# A minibinder for a PucR family regulator

The starting design is a 74-residue helical minibinder that rests its first three helices on a largely helical, hydrophobic surface. Its target is a PucR family transcriptional regulator from Tractidigestivibacter sp., possibly a single domain of it. All structures and binding effects described here are computed predictions, not measurements.

Target sequence: MVRGYEDMIPHLMLYAMRDTPAARSATSALFSGIERYDESHGTDLMGMLRVYLQENANVSATAARLYMHRNTLTYRLKKVEELAPIDLSSADGRFKAMMGLYLLDLGNHREA

Starting binder: DRARRVADRLRRIAIEMAIEDPERAIRFLRKLIDFFSTVDGEAAEEMRELLEEMIDEIEDYPDELEEILEELDD

A model of the two together, with the target as the first chain:
Amino acid sequence: MVRGYEDMIPHLMLYAMRDTPAARSATSALFSGIERYDESHGTDLMGMLRVYLQENANVSATAARLYMHRNTLTYRLKKVEELAPIDLSSADGRFKAMMGLYLLDLGNHREA
Amino acid sequence: DRARRVADRLRRIAIEMAIEDPERAIRFLRKLIDFFSTVDGEAAEEMRELLEEMIDEIEDYPDELEEILEELDD
Repeated sequence: MVRGYEDMIPHLMLYAMRDTPAARSATSALFSGIERYDESHGTDLMGMLRVYLQENANVSATAARLYMHRNTLTYRLKKVEELAPIDLSSADGRFKAMMGLYLLDLGNHREA
Repeated sequence: DRARRVADRLRRIAIEMAIEDPERAIRFLRKLIDFFSTVDGEAAEEMRELLEEMIDEIEDYPDELEEILEELDD
């Protein structure tokens, strides 16, 4: 549901904390395993996760947007959950991932 | 210092949100507390404590938020 996810994110609060040690620790804890996997395997699980959350966890819409078969998408979403402390099966887990991606996109990780 | 400035900015934002909709502001603050429960460490604990203090302020002084905001702007 588009309204539920984007309207729930406290963007100003996240922007204000974007450069804090707490934000860096949280984004590293969430995504470093996925990022290392993507680097070593030449995959883009991070990009896939981003699209999945943008599509409100709609598997069919995500698969279509990524030009990917549904079974491949499902397998890769499970890989994300194996590599990171992210529960994509729950709305709360997806909300945490969205907040983390927002902080990651704003933070210093692009400059490293 | 920088940590204090960030804390003041976060508090200002939380109070501005609470003036418009205190229940929504508290829901967002609780989501952030839960988000930082994902990670252990002093920095995450300090952030959770700050967010909890903001919730307490909103709940304890709902009729004084505009005055508090003006004091933060000074």

Binder helix 1 lies along target Leu12, Met13, Ala16 and Met17. On helix 2, Phe28 and Leu32 cover target Pro10, Phe36 meets target Met17, Ala22, Ala23 and Ala26, and Phe35 sits among target Ala26, Leu30, Lys96, Met99, Gly100 and Leu103. Binder Lys31 and Asp34 form salt bridges with target Asp92 and Lys96, respectively. Helix 3 touches the target around Ala22.

Each round makes changes to the parent, the best design so far, and is compared with it.

## Round 1: F35Y, F36R, M47L

This combination gives a large predicted loss, and the binder has no reliable placement. Both phenylalanines had nonpolar surroundings, which plausibly suit neither a hydroxyl nor a charge. The effect of replacing binder Met47, on helix 3 against target Met17, Thr20 and Ala22, cannot be separated out.

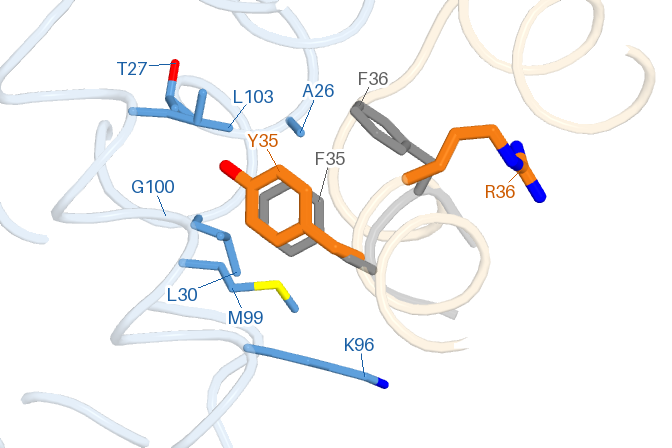
F35Y and F36R overlaid on the parent's pose near target Ala26, Leu30 and Met99, with old side chains gray, new ones orange and target residues blue. In every panel, a dashed line is a polar contact in that particular model; only those that persist from model to model count as bonds in the text.

## Round 2: V6E, F35H, V39I

The variant comes out far behind in the prediction, with its position uncertain. Histidine is smaller and more polar than Phe35 and may fill its site poorly. V6E also puts a charge where valine touched target Thr20, while V39I enlarges a loop residue beside target Ser25, Ala26 and Ala29.

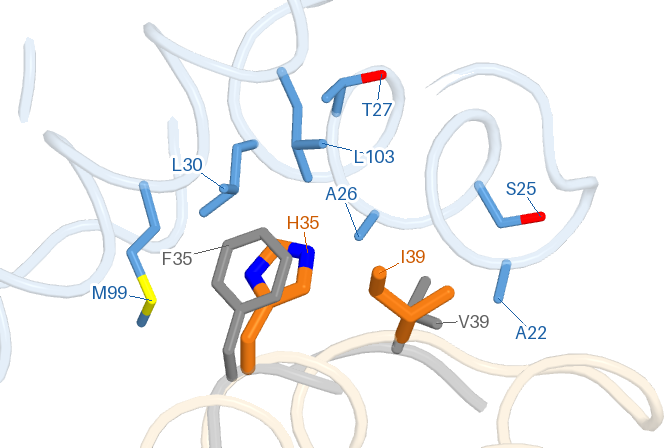
F35H and V39I overlaid on the parent's pose near target Ser25, Ala26 and Leu103.

## Round 3: F28Y, L32Q, F35Y

Together these are predicted to impair binding severely. No dependable complex emerges. All three add polar groups to the contact face of helix 2, and burying glutamine where Leu32 met target Pro10, Met13 and Met17 is likely costly.

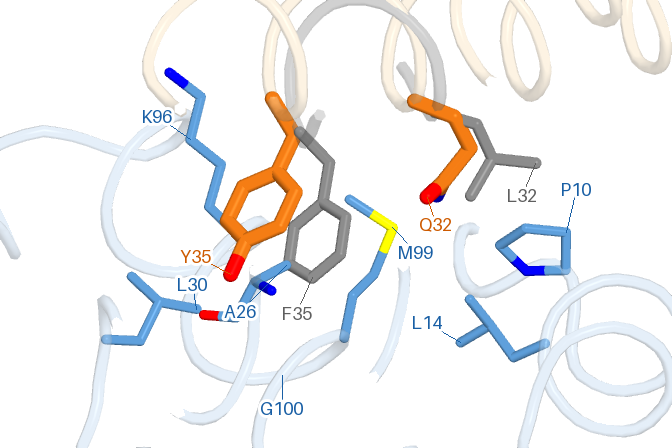
F35Y and L32Q overlaid on the parent's pose near target Pro10, Leu14 and Met99.

## Round 4: L10M, K31L, L32F

Predicted binding is about the same, so the parent stays. Binder Phe32 gives up target Pro10 but reaches Leu14 and Met99, suggesting room for a larger hydrophobic group. Binder Met10 keeps target Met13 and Met17 but loses Ala16. Binder Leu31 retains target Phe95 without the Asp92 salt bridge, which therefore seems dispensable here.

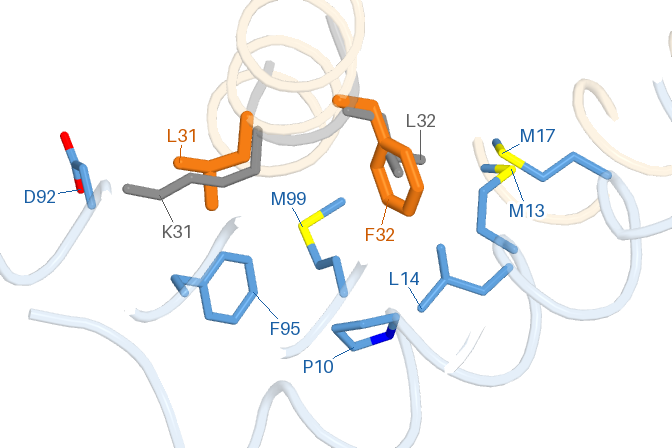
L32F and K31L with target Leu14, Asp92, Phe95 and Met99.

## Round 5: D34Q, T38I, V39H

The prediction is essentially level, and the changes are not kept. Binder Ile38 extends from target Leu30 to Pro85 and Lys96. However, binder Gln34 loses the salt bridge to target Lys96, and binder His39 keeps only target Ala29. Added and lost contacts may cancel.

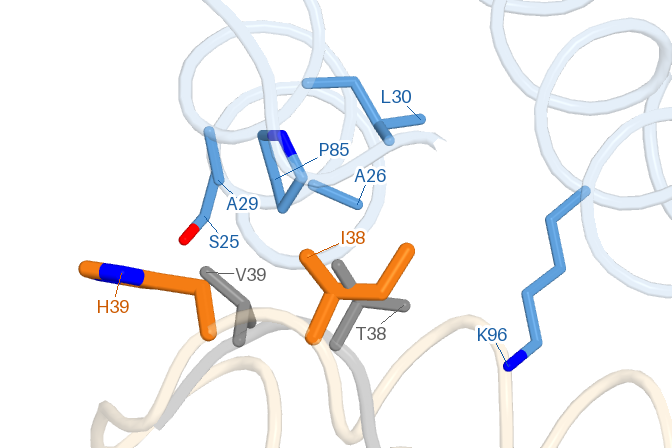
T38I and V39H with target Ala29, Leu30, Pro85 and Lys96.

## Round 6: L10Q, F35Y, F36Y

This variant is predicted to bind far more weakly. It cannot be placed with confidence. The tyrosines preserve both rings but may bury unpartnered hydroxyls, and glutamine brings an amide to where binder Leu10 lay against target Met13, Ala16 and Met17.

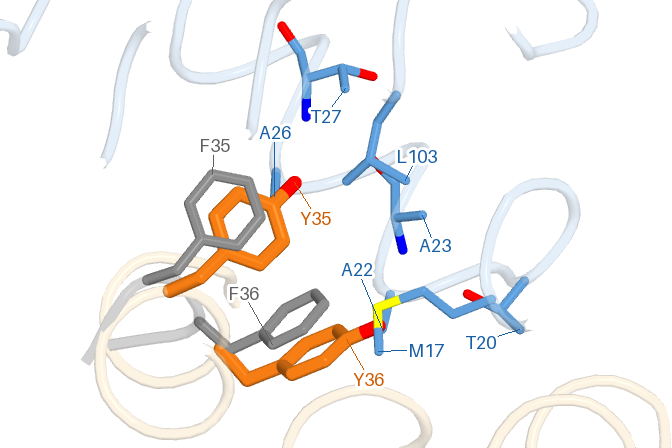
F35Y and F36Y overlaid on the parent's pose near target Met17, Ala26 and Leu103.

## Round 7: L29A, D34K, F36E

A large predicted loss follows, with no settled binding mode. Binder Glu36 would face a nonpolar patch, and Lys34 could repel target Lys96, which aspartate attracted. L29A also shortens a side chain that touched target Met13.

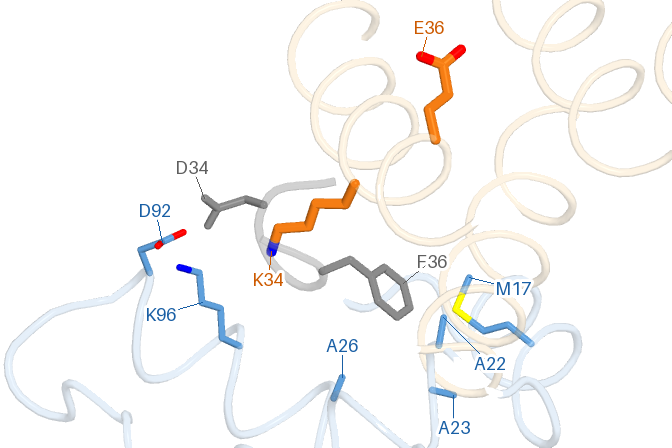
F36E and D34K overlaid on the parent's pose near target Met17, Ala22 and Lys96.

## Round 8: L10T, F28Y, F35M

The design falls far behind in the prediction. Binder Met35 keeps target Lys96, Met99 and Leu103 but misses Ala26, Leu30 and Gly100, suggesting that a flexible chain cannot replace the broad ring. Binder Thr10 holds only target Met13, and binder Tyr28 trades target Met8 for Phe95.

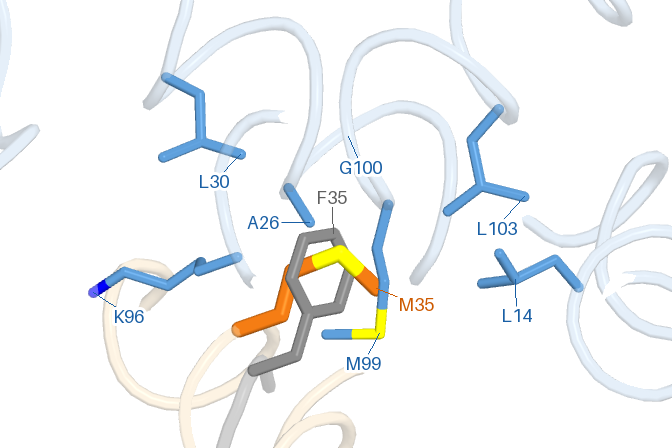
F35M with target Ala26, Leu30, Met99 and Leu103.

## Round 9: M17L, K31R, T38L

These changes give a predicted gain, and the variant becomes the parent. Binder Arg31 leaves target Asp92 and Phe95 to lie against target Met8 and hydrogen-bond to its backbone. Leu38, ending helix 2, keeps target Leu30 and adds Lys96, whose long aliphatic stem suits a nonpolar neighbor. Binder Leu17 only grazes target Met13, which its predecessor packed against. Binder Phe28 and Leu32 also broaden their contacts, so no single change can take the credit.

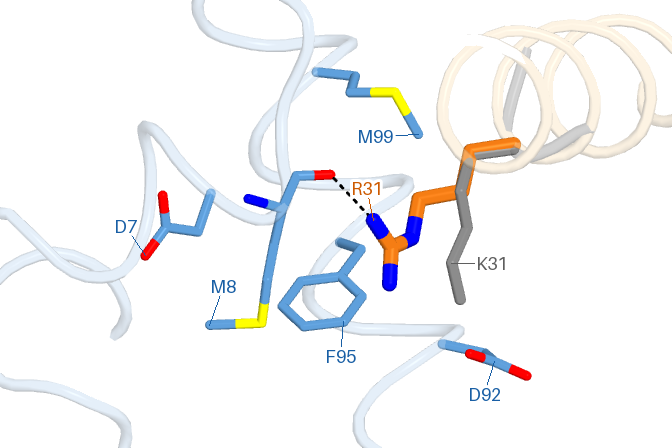
K31R with target Asp7, Met8, Asp92 and Phe95.

## Round 10: F28Q, L32D, A43K

Predicted binding is much weaker than for the new parent. The complex is poorly defined. Glutamine and aspartate remove the hydrophobic cover over target Pro10 and Met13, probably the main cost. Lysine also adds bulk and charge where binder Ala43 met target Pro21 and Ala22.

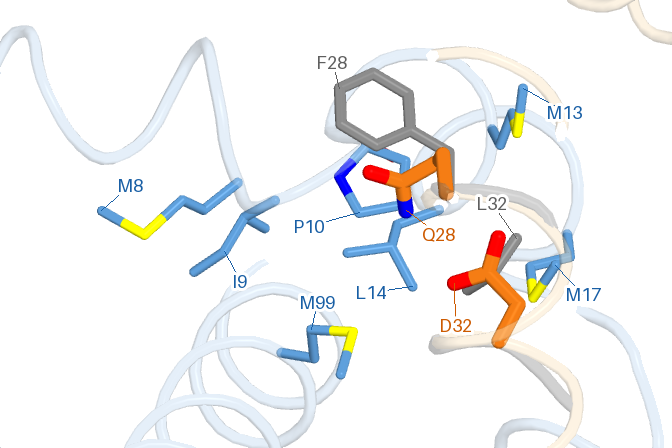
F28Q and L32D overlaid on the parent's pose near target Pro10, Met13 and Leu14.

## Round 11: R2H, L38W, A43I

This set comes out behind in the prediction. Binder Trp38 adds target Pro85, Ile43 keeps alanine's partners, and His2, like arginine, only brushes target Asp19. Binder Met47 loses target Met17, perhaps because the added bulk shifts helix 3, but the contacts do not clearly explain the loss.

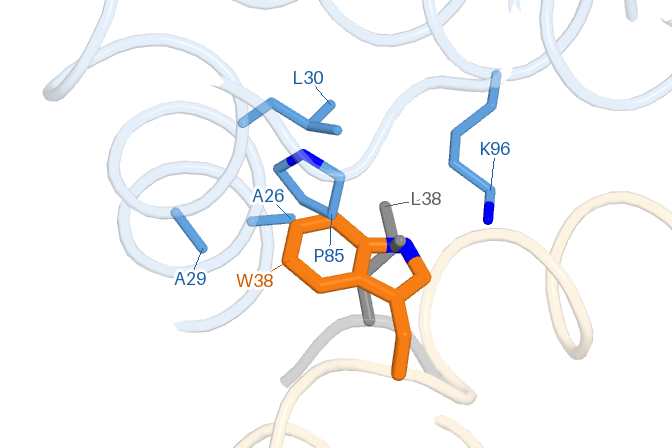
L38W with target Leu30, Pro85 and Lys96.

## Round 12: L29E, F35L, A44Q

The result is a large predicted loss, without a trustworthy pose. Leucine is hydrophobic but may not span the site of Phe35. L29E places a charge beside target Met13, and A44Q enlarges a helix 3 residue at the edge of target Ala22.

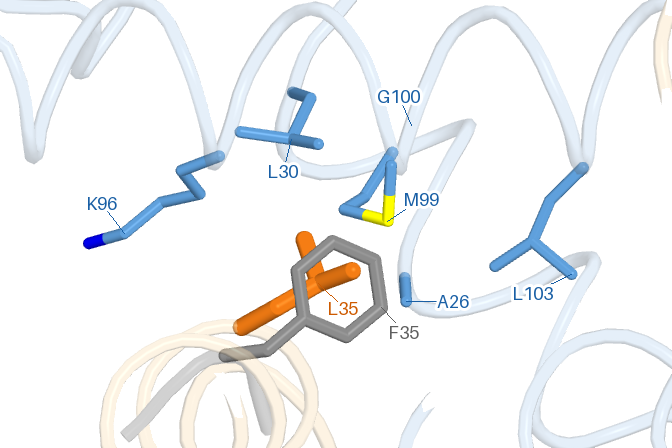
F35L with target Ala26, Leu30, Met99 and Leu103.

## Round 13: F28A, L29E, F35Y

These are predicted to impair binding greatly, and the placement is again unreliable. Alanine removes the ring covering target Asp7, Met8, Pro10 and Met13. The other changes add polarity to nonpolar contacts, so all three may contribute.

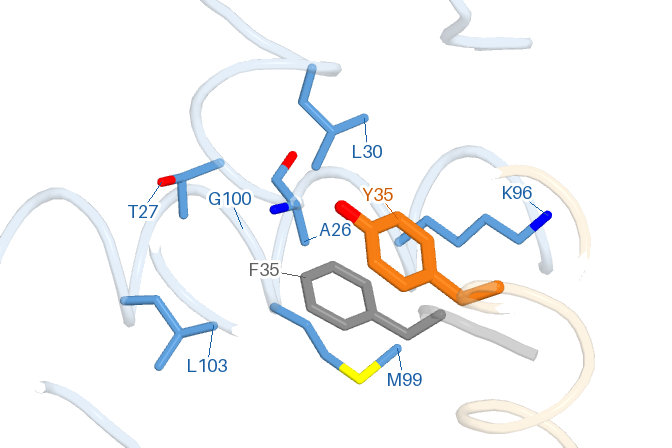
F35Y overlaid on the parent's pose near target Leu30, Gly100 and Leu103.

## Round 14: I13L, E16L, A44S

The variant is predicted to bind more tightly and becomes the parent. On helix 1, Leu13 keeps target Leu12 and Met13 and adds Ile9, which binder Leu17 now also reaches. Binder Leu16 lightly touches target Tyr5 and Ile9, where glutamate had no lasting contact. Binder Ser44 just skims target Ala22 and Ser25.

Better nonpolar coverage of target Ile9 is a plausible cause, along with a new salt bridge from binder Arg2 to target Asp19. The gain comes despite some lost packing by binder Leu10 and Phe28, and binder Glu20 approaching the like-charged target Glu6.

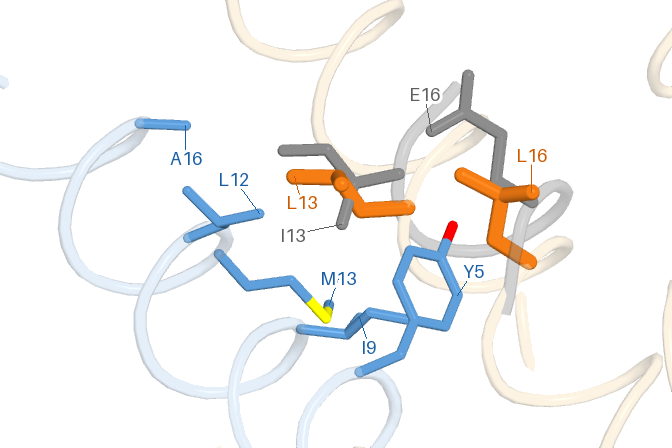
I13L and E16L with target Tyr5, Ile9, Leu12 and Met13.

## Round 15: R31E, D34Y, F36M

The prediction puts this variant far behind. Binder Met36 keeps target Met17 and Ala22 but loses Ala26, and binder Tyr34 touches target Lys96 without a salt bridge. Binder Glu31 contacts target Phe95, as arginine does in this parent. Since round 5 tolerated losing that bridge, the missing ring or the reversed charge near target Asp92 may matter more.

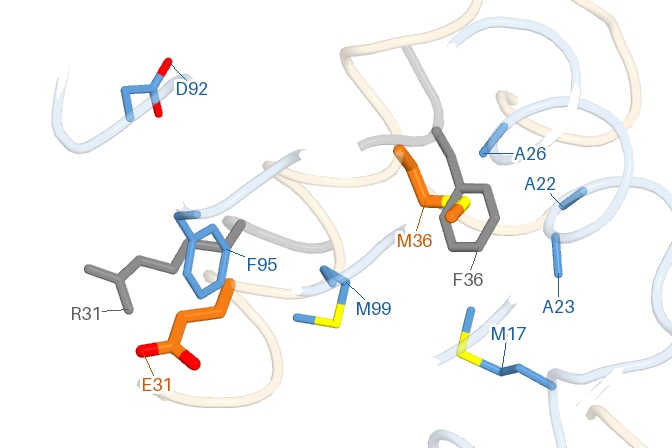
F36M and R31E with target Met17, Ala26, Asp92 and Phe95.

## Round 16: L10Q, L29G, S44A

Here the predicted loss is large. Binder Gln10 keeps target Met13 and Met17 and even hydrogen-bonds to the Met13 backbone, though burying its amide may cost more than that returns. Gly29 loses a faint contact with target Met13 and could destabilize helix 2. Binder Ala44 no longer skims target Ser25, and other helix 3 contacts thin out.

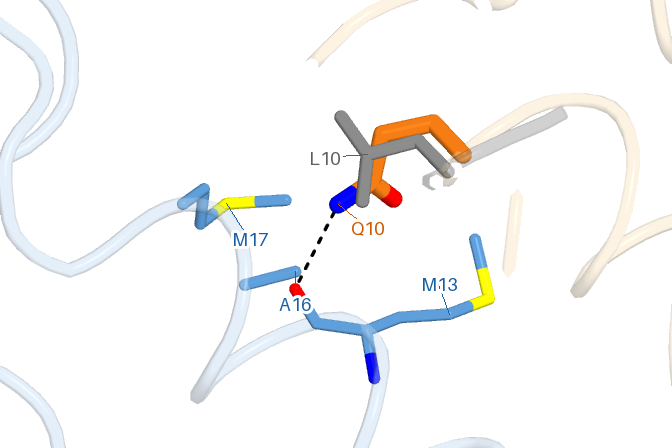
L10Q with target Met13, Ala16 and Met17.

## The resulting design

The best design comes from round 14 and carries I13L, E16L, M17L, K31R, T38L and A44S. It comes out far ahead of the start in the prediction, with a confidently modelled interface.

Final binder: DRARRVADRLRRLAILLAIEDPERAIRFLRRLIDFFSLVDGEASEEMRELLEEMIDEIEDYPDELEEILEELDD

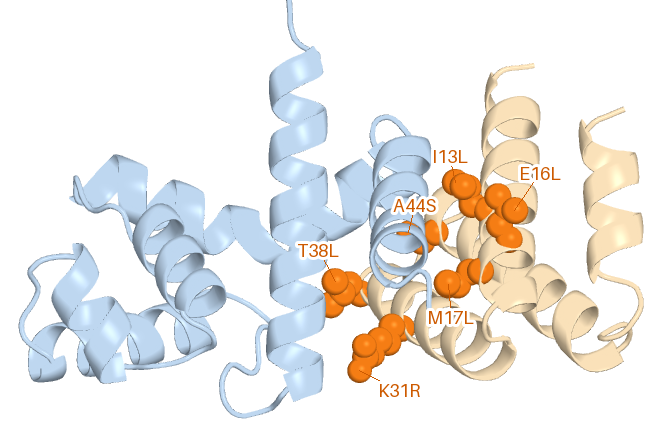
The final complex, with the target pale blue, the binder pale orange and side chains that differ from the start as orange spheres.

## What the target wants

The predictions favor a hydrophobic binder face built around Phe35, against target Leu30, Met99 and Leu103, and Phe36, against target Met17, Ala22 and Ala26. Every variant replacing either has a large predicted loss, though none tests a change alone.

Around them, the predictions favor phenylalanine at binder position 28, leucine at 29, leucine or methionine at 10, and leucine or phenylalanine at 32, covering the target from Pro10 to Met17. The predicted gains come with leucines at binder positions 13, 16 and 17 near target Ile9, and at 38 beside target Leu30 and Lys96.

Charges fit at the rim, where binder Arg2 pairs with target Asp19, Arg24 with target Glu6 and Asp7, and Asp34 with target Lys96. Binder Arg31 rests on target Phe95. The predictions argue against polar or smaller residues in the hydrophobic center and, more tentatively, against reversed charges at binder positions 31 and 34 or extra bulk at 43.